# How a nanobody reads an acidic helix: lessons from a DUF1801 domain

The target is a DUF1801 domain-containing protein from an Anaerolineales bacterium, and the sequence used may be one domain of it. DUF stands for "domain of unknown function."

Target sequence: MIKKTKLTGTQEVELYIEETDHPLKNEIIALRKIILALDSDITEHIKWNAPSFCVNGEDRFTFKLNSPQAVDIVFHRGAKVKVMPEGRLIEDPNGLLKWATNDRAVATFTNMNAIQNNEFILTELIKEWKKVTA

## The target and its site

The site lies near the start of the chain. It combines a loop (T5, K6, L7, T8), a helical stretch (Q11, E12, E14, L15, Y16, E18, E19), the loop just after it (T20, D21), and I46 on a nearby strand. One side offers small polar and greasy contacts. The other is rich in negative charge, with L15 and Y16 between them.

The binder is a nanobody, a single antibody domain that touches its target mainly through three loops, CDR1, CDR2 and CDR3. Residues are numbered sequentially along the chain, not by an antibody scheme.

Starting binder: QVQLVESGGGLVQPGGSLRLSCAASGFSIDNFATGWYRQAPGKQRELVARFNRLLPPRYADSVKGRFTISGDNAKNTVYLQMNSLKPEDTAVYYCNARGFLDDTDPTLIHYWGQGTQVTVSS

Computed backbone of the complex, before any changes:
């Protein structure tokens, strides 16, 4: 009989990426590598119909891929409702983030050059978000 | 032993309907992306329809609105419902699966069926 085994989060993300026809597939791959390279403790799975990255088992960075024109990285504190902080959770001196609330912001990339030019800034923002949402 | 077995092909008049089946054994279709491709004589194999549990179904432009892909996990079978068939749909139709056998093997695996002929002619 057929053995039914739940796939790992990484297997889900790999299958998702292999199967997607998103025009910015290469950019998705590049951004995934940047996020995962930050820390071996970051895990991944598919949630909200996109790759999502977890710190200590809680979602913190989630791709938004509904537009064929962009890859969005949503910085957030997961699905559970939390007390709204009085100010933005991190500093963003280069303005890479568009803030929806004090604890939710989006980085948007439309091509590989934008990713390459902002990799250091993006990495620093991910580090700080991971730190303050621990 | 992994196997994909297509059935349901045949001869049909223009405007008719056919339902193709792809029965999978040796793996769970829930862990795979599955789909249908077709190849007419002298042409390249082309995607017809594809789906998995992680992404919405997608279709070739030439079949949108006429063809529907679906799965039945209990029967481990993928279906292609083909309505309003045209002579241009005449081809060998192939089932394809791409995925992982289980959570211990990191290898992304591809399987093809043997094909089933669909002929749309008066």
């Amino acid at each position: 009989m057929i053995k039914k085994t739940k796939l790992t989060g990484t297997q889900e993300v790999e299958l998702y990426i292999e199967e997607t026809d998103h025009p910015l597939k290469n950019e998705i791959i590049a951004l995934r590598k940047i996020i995962l390279a930050l820390d071996s403790d970051i895990t991944e799975h598919i949630k909200w119909n996109a790759p999502s990255f977890c710190v200590n088992g809680e979602d913190r960075f989630t791709f938004k891929l509904n537009s064929p024109q962009a890859v969005d990285i949503v910085f957030h504190r997961g699905a559970k409702v939390k007390v709204m902080p009085e100010g933005r959770l991190i500093e963003d001196p280069n303005g890479l983030l568009k803030w929806a609330t004090n604890d939710r912001a989006v980085a948007t990339f439309t091509n590989m050059n934008a990713i390459q030019n902002n990799e250091f800034i993006l990495t620093e923002l991910i580090k700080e978000w991971k730190k303050v949402t621990a | 032993q992994v196997q994909l077995v297509e059935s349901g092909g045949g001869l049909v008049q223009p405007g008719g309907s056919l339902r193709l089946s792809c029965a999978a054994s040796g793996f769970s279709i829930d862990n795979f992306a599955t789909g249908w491709y077709r190849q007419a004589p002298g042409k390249q194999r082309e995607l017809v329809a594809r789906f998995n549990r992680l992404l919405p179904p997608r279709y070739a432009d030439s079949v949108k609105g006429r063809f529907t892909i679906s799965g039945d996990n209990a029967k481990n079978t993928v279906y292609l419902q083909m309505n309003s068939l045209k002579p241009e749909d005449t081809a060998v139709y192939y089932c394809n699966a791409r995925g992982f056998l289980d959570d211990t093997d990191p290898t992304l695996i591809h399987y093809w069926g043997q094909g089933t002929q669909v002929t749309v002619s008066s």

In the starting model, the binder's R50 and R98 formed salt bridges with the target's E19, and R98 also paired with E18. R53 paired with E12. L54 and L55 covered the middle of the site, while N31, F100 and D103 reached the T5 and L7 side.

All structures and binding outcomes here come from computation; nothing was measured in a laboratory. Each variant was compared with a template, the best design so far, and replaced it only if predicted to bind better.

## The T5–L7 loop and the helix beside it

The first variant combined N to G at position 31 in CDR1 with D to S at 102 and L to I at 108, both in CDR3. N31's side chain hydrogen-bonded to the backbone of T5 and rested on L7. D102 touched T5 and bonded to Q11 through its own backbone, and L108 lay against E18. Under these replacements, predicted affinity for the target went down sharply. The model gave no dependable placement, so new contacts can't be read. One likely factor is that glycine has no side chain with which to replace asparagine's hydrogen bond.

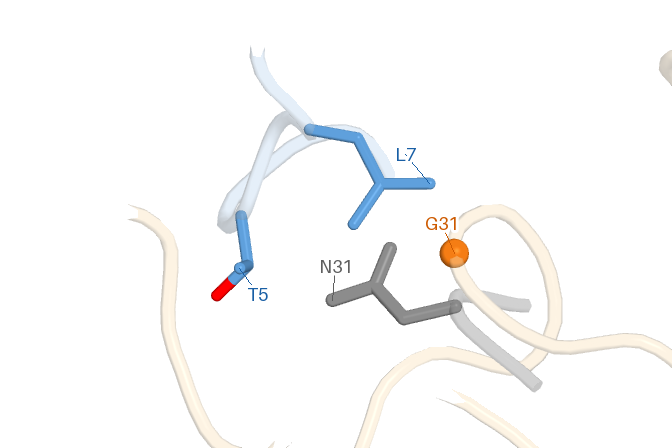
N31G in close-up, with the old side chain in gray, the new one in orange and the target's T5 and L7 in blue. Only one of the repeated predictions is pictured each time, with dashes for its possible hydrogen bonds; some don't hold up in repeat predictions, and the text doesn't count them.

The next variant paired L to H at position 55 in CDR2 with L to P at 108. L55 nestled against Y16, E19 and T20; L108 sat on E18. Toward the target, this variant was predicted to be much the weaker binder. Its placement was too uncertain to compare contacts. Proline restricts the backbone, which may have disturbed CDR3, but the two changes can't be separated.

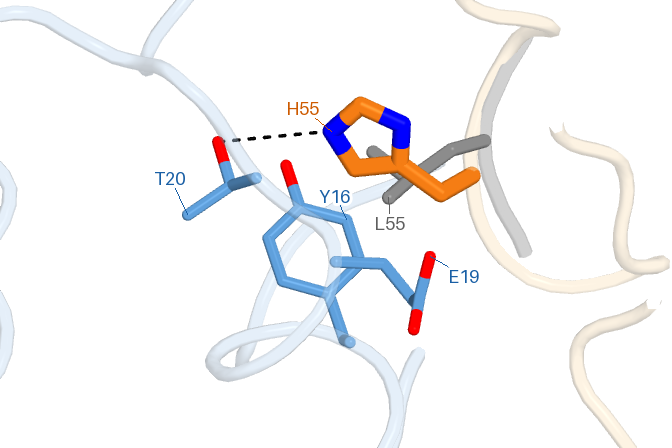
L55H in close-up, with the target's Y16, E19 and T20.

Another variant carried R to Y at position 58 in CDR2, plus G to D at 99 and D to S at 103 in CDR3. R58 hydrogen-bonded to the backbone of E19 and lay along D21. G99 made only slight contact with L15, and D103 met T5 and L7. The variant's predicted binding fell far short of the template's. No reliable new interface emerged. Adding a side chain at G99 may have crowded the surface near L15, though any of the three replacements could have contributed.

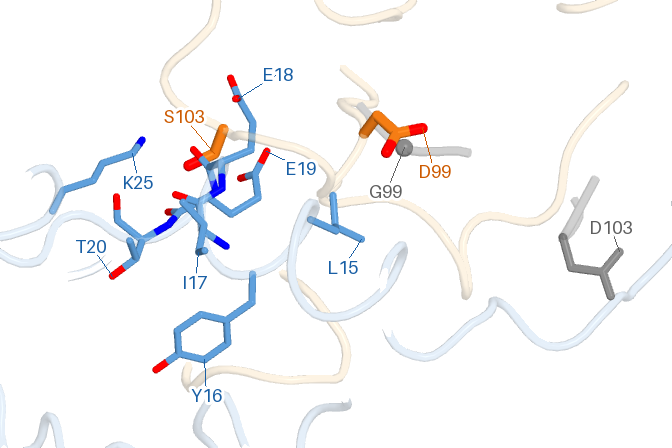
D103S and G99D, laid onto the earlier design's pose, near target residues including L15, Y16, E18 and E19.

F to W at position 27 in CDR1 was then combined with R to K at 98 and F to L at 100, both in CDR3. F27 only grazed the target's I2. R98 held E18 and E19 through salt bridges, and F100 covered L7 and Q11. Predicted binding by this variant trailed the template's by a wide margin, again without a trustworthy pose. Lysine keeps arginine's positive charge, but leucine lacks phenylalanine's aromatic ring, a possible loss beside L7 and Q11.

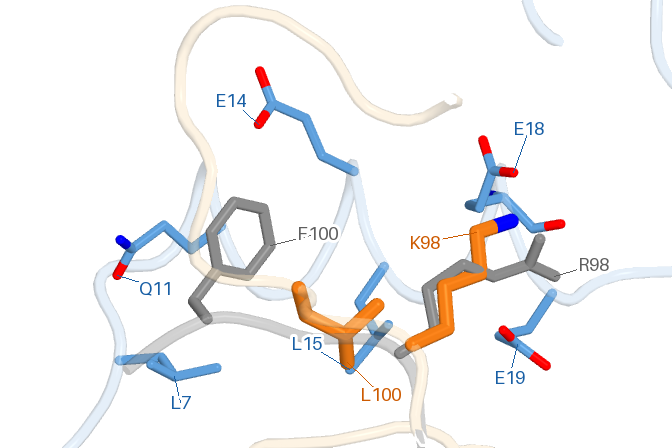
F100L and R98K, laid onto the earlier design's pose, with target residues including L7, Q11, E18 and E19.

Two CDR1 replacements, D to Y at position 30 and N to L at 31, came next, along with R to I at 50 in CDR2. D30 had no lasting contact with the target. N31 bonded to T5's backbone and touched L7, while R50 formed a salt bridge with E19. With these changes, binding was expected to decrease greatly relative to the template. The new contacts could not be resolved. Isoleucine carries no charge to answer E19, which probably hurt.

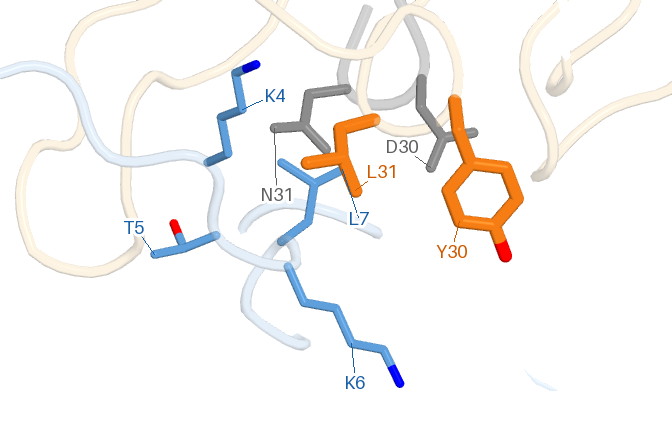
N31L and D30Y in close-up, with the target's K4, T5, K6 and L7.

## The E18–E19 patch and the Q11 side

This variant changed A to G at position 33 in CDR1, R to Y at 53 in CDR2 and R to K at 98 in CDR3. A33 rested on E19, R53 paired with E12, and R98 bridged both E18 and E19. Predicted affinity dropped steeply. Here the contacts were readable: G33 only skimmed L15 and E19, Y53 moved onto L7, and K98 kept its bridge to E18 but not the one to E19. N31 shifted from L7 to T5, and R58 lost its contact with D21. The overall loosening fits the result, though no single replacement can be blamed.

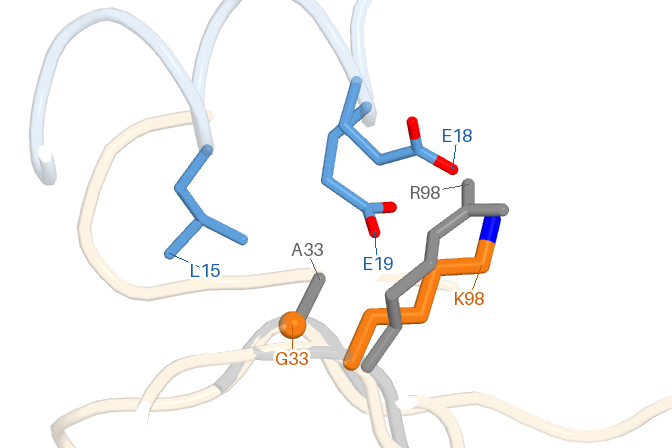
R98K and A33G in close-up, with the target's L15, E18 and E19.

F to Q at position 100 was paired with D to T at 102, both in CDR3. F100 covered L7 and Q11; D102 touched T5 and used its backbone to bond with Q11. The variant was predicted to be far weaker than the template toward the target. Its modelled position was too uncertain to interpret. Glutamine is polar and has no aromatic ring, so it is probably a poor substitute against L7.

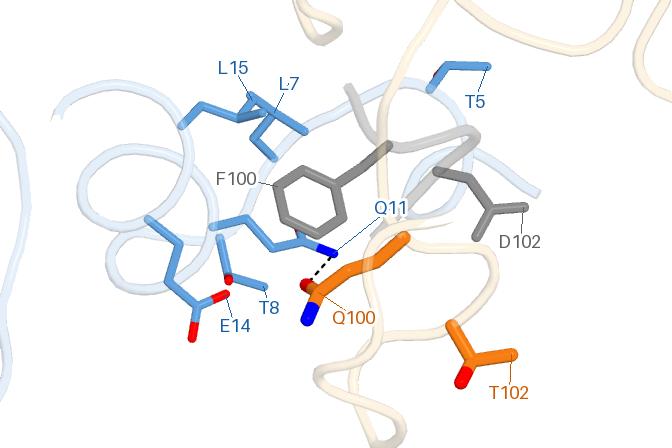
F100Q and D102T in close-up, with target residues including T5, L7 and Q11.

Another set joined F to V at position 32 and A to Y at 33, both in CDR1, with F to V at 100 in CDR3. F32 brushed L15, A33 lay on E19, and F100 covered L7 and Q11. The variant's predicted binding badly underperformed the template's. The model did not settle on an interface. Valine is smaller than phenylalanine and lacks its ring, which may have left L7 and Q11 less well covered.

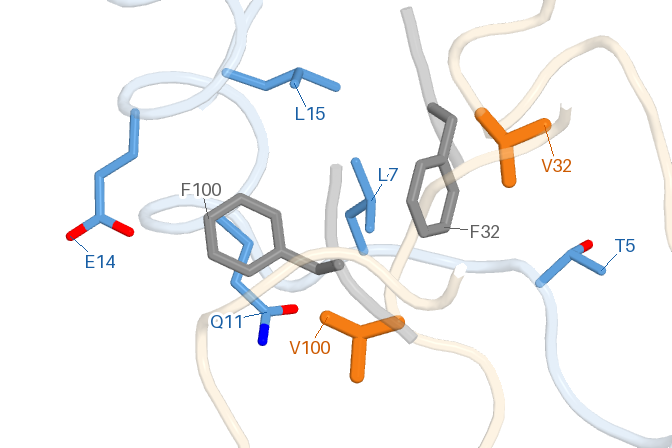
F100V and F32V in close-up, with target residues including L7, Q11 and L15.

R to I at position 58 in CDR2 was tested with L to I at 108 in CDR3. R58's side chain held the backbone of E19 and lay beside D21, while L108 touched E18. Predicted binding by this variant fell well behind that of the template, and its contacts could not be assigned with any assurance. Isoleucine can't supply arginine's positive charge beside E19 and D21, a plausible source of the loss.

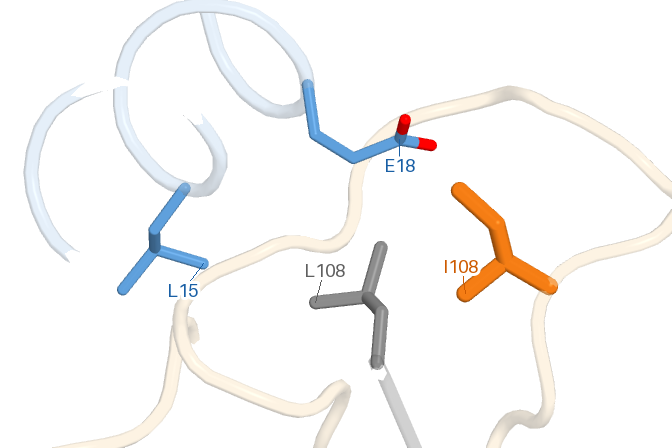
L108I, laid onto the earlier design's pose, with the target's L15 and E18.

R to H at position 50 in CDR2 was combined with G to R at 99 in CDR3. R50 formed a salt bridge with E19; G99 sat lightly near L15. With both replacements, binding was expected to decrease greatly relative to the template. There was no dependable new pose. Histidine usually carries less positive charge than arginine, so the pairing with E19 may have weakened, but the added bulk at 99 is just as open to suspicion.

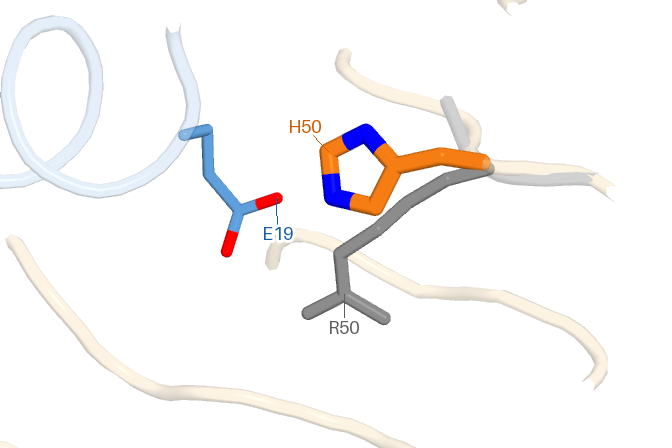
R50H, laid onto the earlier design's pose, with the target's E19.

## The CDR2 tip over L15, Y16 and I46

Two neighbors in CDR2 changed together: L to F at position 54 and L to N at 55. L54 covered E12, L15, Y16 and I46, while L55 touched Y16, E19 and T20. Under these replacements, predicted affinity for the target went up clearly. F54 kept all four of L54's contacts. N55 stayed against Y16 and E19, and its side chain gained a hydrogen bond to Y16's backbone. R53 lost its bridge to E12. A broader aromatic surface and a new polar contact may have outweighed that loss, but their shares are unknown. Both replacements entered the template.

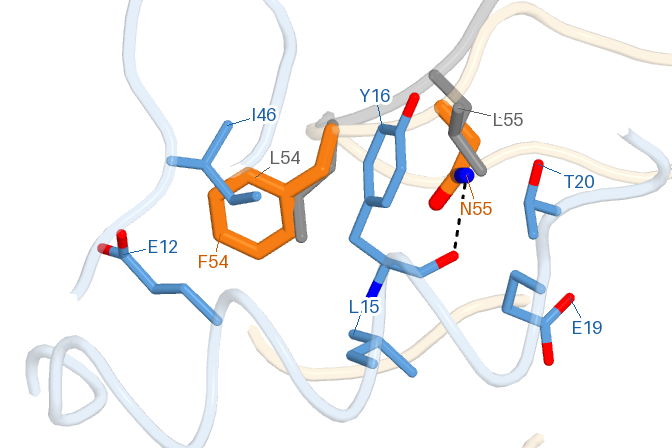
L54F and L55N in close-up, with target residues including E12, L15, Y16 and I46.

From this new template, R to D at position 50 in CDR2 was joined by R to L at 98 and L to I at 108 in CDR3. R50 paired with E19, R98 with E18 and E19, and L108 rested on E18. Toward the target, the variant was predicted to be much the weaker binder. It also sat elsewhere: D50 paired with R88, L98 met K98, W99 and A100 of the target, and I108 touched D72 and V106. Putting a negative charge where R50 had faced E19 would favor repulsion, a likely reason for leaving the original site.

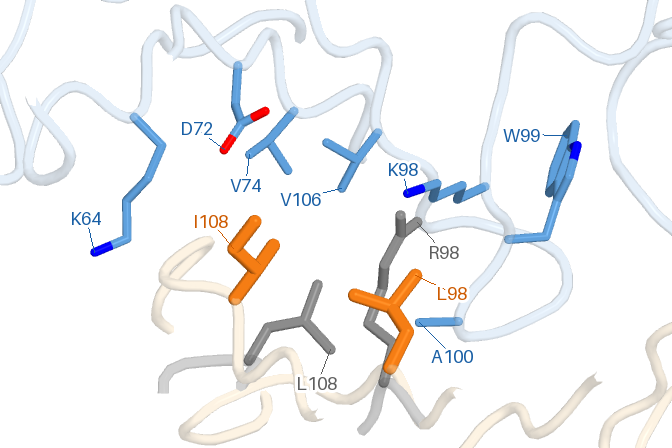
R98L and L108I, with the old binder laid onto the new pose, near target residues including D72, W99 and V106.

The next pair was D to T at position 102 and D to V at 103, both in CDR3. D102 touched T5 and made a backbone hydrogen bond to Q11; D103 met T5 and L7. The variant's predicted binding roughly paralleled the template's. T102 kept the backbone bond but lost T5, V103 moved onto T8, and F54 gained L7. These gains and losses may have balanced out. The template was unchanged.

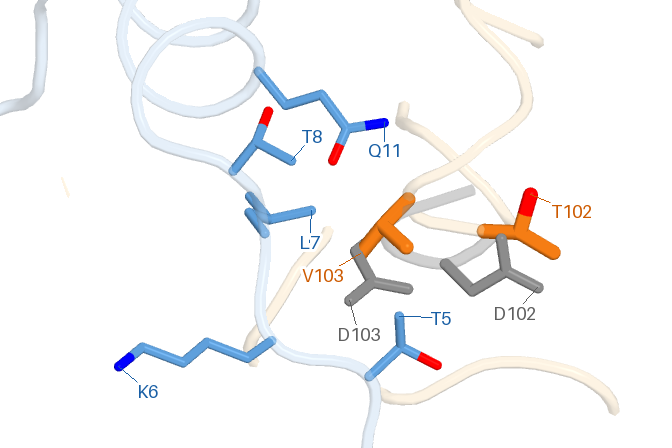
D103V and D102T in close-up, with target residues including T5, L7, T8 and Q11.

R to G at position 98 was then paired with D to K at 103. R98 held E18 and E19 through salt bridges, and D103 touched T5 and L7. Predicted binding by this variant resembled that of the template. G98 only skimmed L15, while K103 made slight contacts from T5 to T8 and with Q11. The contacts don't explain why losing both of R98's bridges cost so little. Neither replacement was kept.

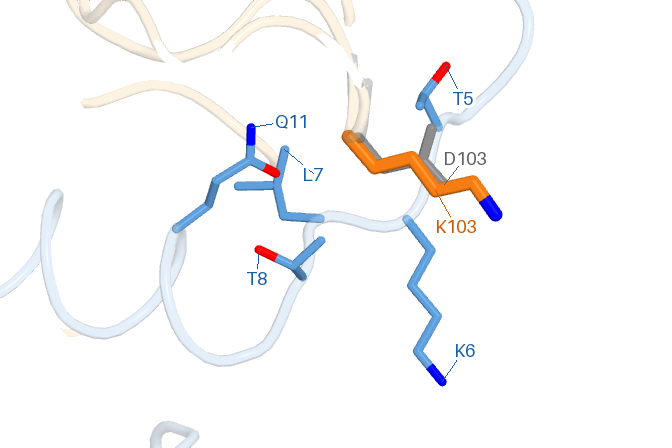
D103K in close-up, with target residues including T5, L7 and Q11.

Another variant combined R to F at position 50 and N to Y at 55 in CDR2 with D to G at 102 in CDR3. R50 paired with E19, N55 bonded to Y16's backbone, and D102 met T5 and Q11. Binding was expected to decrease greatly relative to the template. No trustworthy contacts replaced the old ones. Phenylalanine has no charge to offer E19, which may be part of the cause.

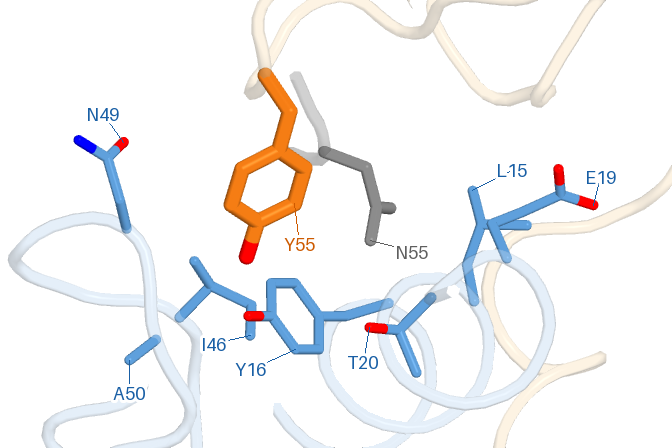
N55Y, laid onto the earlier design's pose, with target residues including Y16, E19 and I46.

## The CDR3 loop and its CDR2 neighbors

N to S at position 52 in CDR2 was joined by D to P at 103 and L to M at 108 in CDR3. N52 made slight contact with E19, D103 touched T5 and L7, and L108 lay on E18. With these changes, predicted affinity rose clearly. S52 had no lasting contact, P103 made only light ones, and D102 lost T5. M108, however, reached E14 and L15 as well as E18. Methionine's long, flexible, greasy side chain suits L15, though the gain can't be assigned to it alone. All three replacements joined the template.

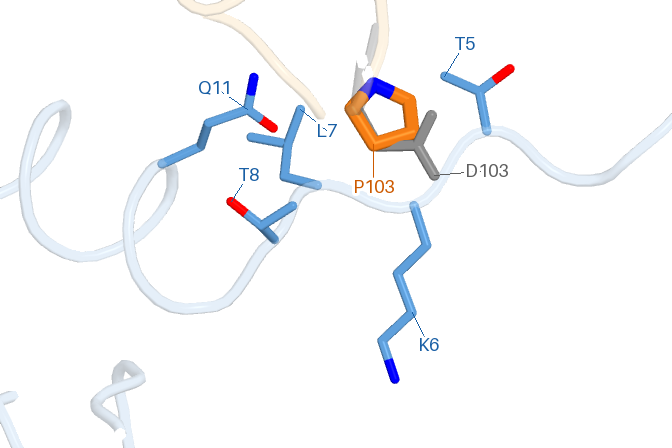
D103P in close-up, with target residues including T5, T8 and Q11.

R to H at position 50 returned, now with F to L at 100. R50 paired with E19, and F100 covered L7 and Q11. Toward the target, this variant was predicted to be far weaker than the template. H50 still contacted E19 and formed a hydrogen bond with it, but L100 gave up L7 for E14. R98 lost its contact with E18, D105 its backbone bond to Q11, and M108 its contact with E14. The smaller, nonaromatic leucine may have covered the L7 side less well, though H50 could also have contributed.

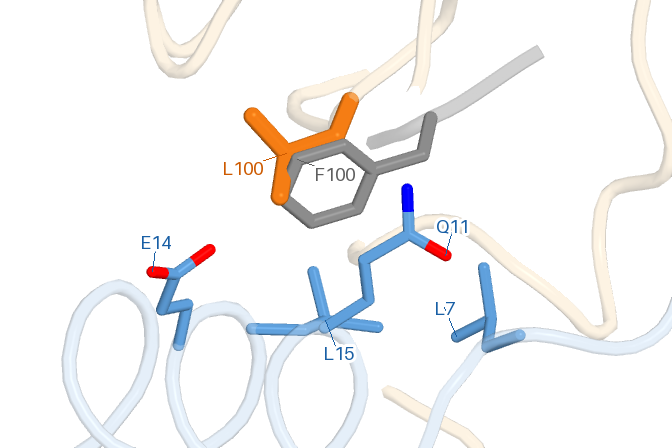
F100L in close-up, with the target's L7, Q11, E14 and L15.

N to K at position 31 in CDR1 was tested with F to N at 54 in CDR2. N31 bonded to T5's backbone and touched L7; F54 spread across E12, L15, Y16 and I46. The variant's predicted binding fell far short of the template's. K31 made only slight contacts, and N54 kept only I46. N55's bond to Y16 and R58's salt bridge with E19 also disappeared. Small, polar asparagine can't match phenylalanine's greasy coverage, a likely contributor.

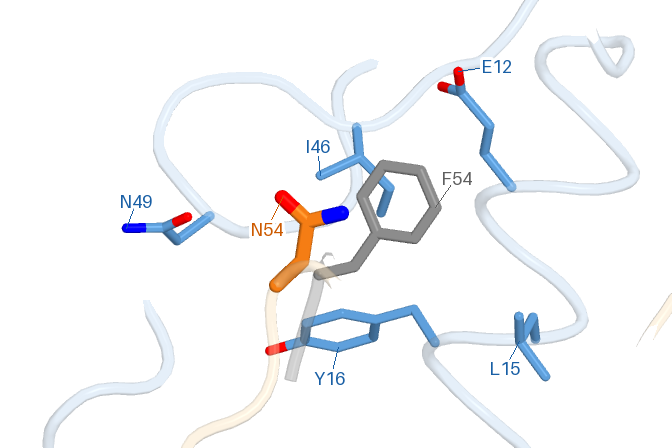
F54N in close-up, with target residues including E12, L15, Y16 and I46.

## The complete interface

The best design overall was the template left after these comparisons. It carries L54F, L55N, N52S, D103P and L108M, and is predicted to bind far better than the starting binder.

Final binder: QVQLVESGGGLVQPGGSLRLSCAASGFSIDNFATGWYRQAPGKQRELVARFSRFNPPRYADSVKGRFTISGDNAKNTVYLQMNSLKPEDTAVYYCNARGFLDPTDPTMIHYWGQGTQVTVSS

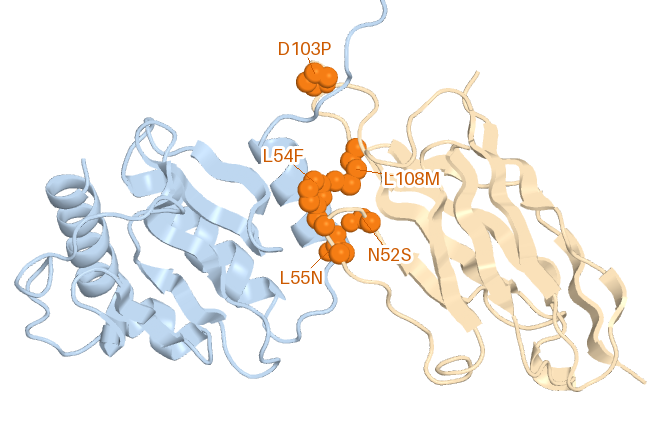
The whole final complex, with the target in pale blue, the binder in pale orange and the side chains that differ from the start shown as orange spheres.

## What this target wants from a binder

The predictions favor positive charge facing the acidic end of the helix. Arginine at 50 meets E19, and every replacement tried there (I, H, D and F) came with a large predicted loss, always alongside other changes. R58 also meets E19 and D21, and both uncharged replacements appeared in much weaker variants. R98 is less clear-cut: variants with lysine or leucine there fared badly, yet glycine, paired with D103K, held level.

In the middle of the site, the predictions favor a broad aromatic side chain at 54, over L15, Y16 and I46, and asparagine at 55, bonding to Y16's backbone. On the other side, phenylalanine at 100 suits L7 and Q11; leucine, glutamine and valine all appeared in far weaker variants. N31 is worth keeping for its bond to T5's backbone, since glycine, leucine and lysine fared no better in their combinations.

Methionine at 108 looks promising near L15, while isoleucine and proline appeared only in weaker sets. Position 103 seems more forgiving: proline was part of an improvement, and valine and lysine were in variants that held level. Threonine at 102 was tolerated in one pairing but not another, perhaps because the backbone bond to Q11 doesn't depend directly on the side chain.

The predictions advise against negative charge at 50, and against giving up the aromatic side chains at 54 and 100. They also urge caution about adding bulk at G99 or changing A33. Because the replacements were tested in groups, these remain leads for single-change tests, not settled rules.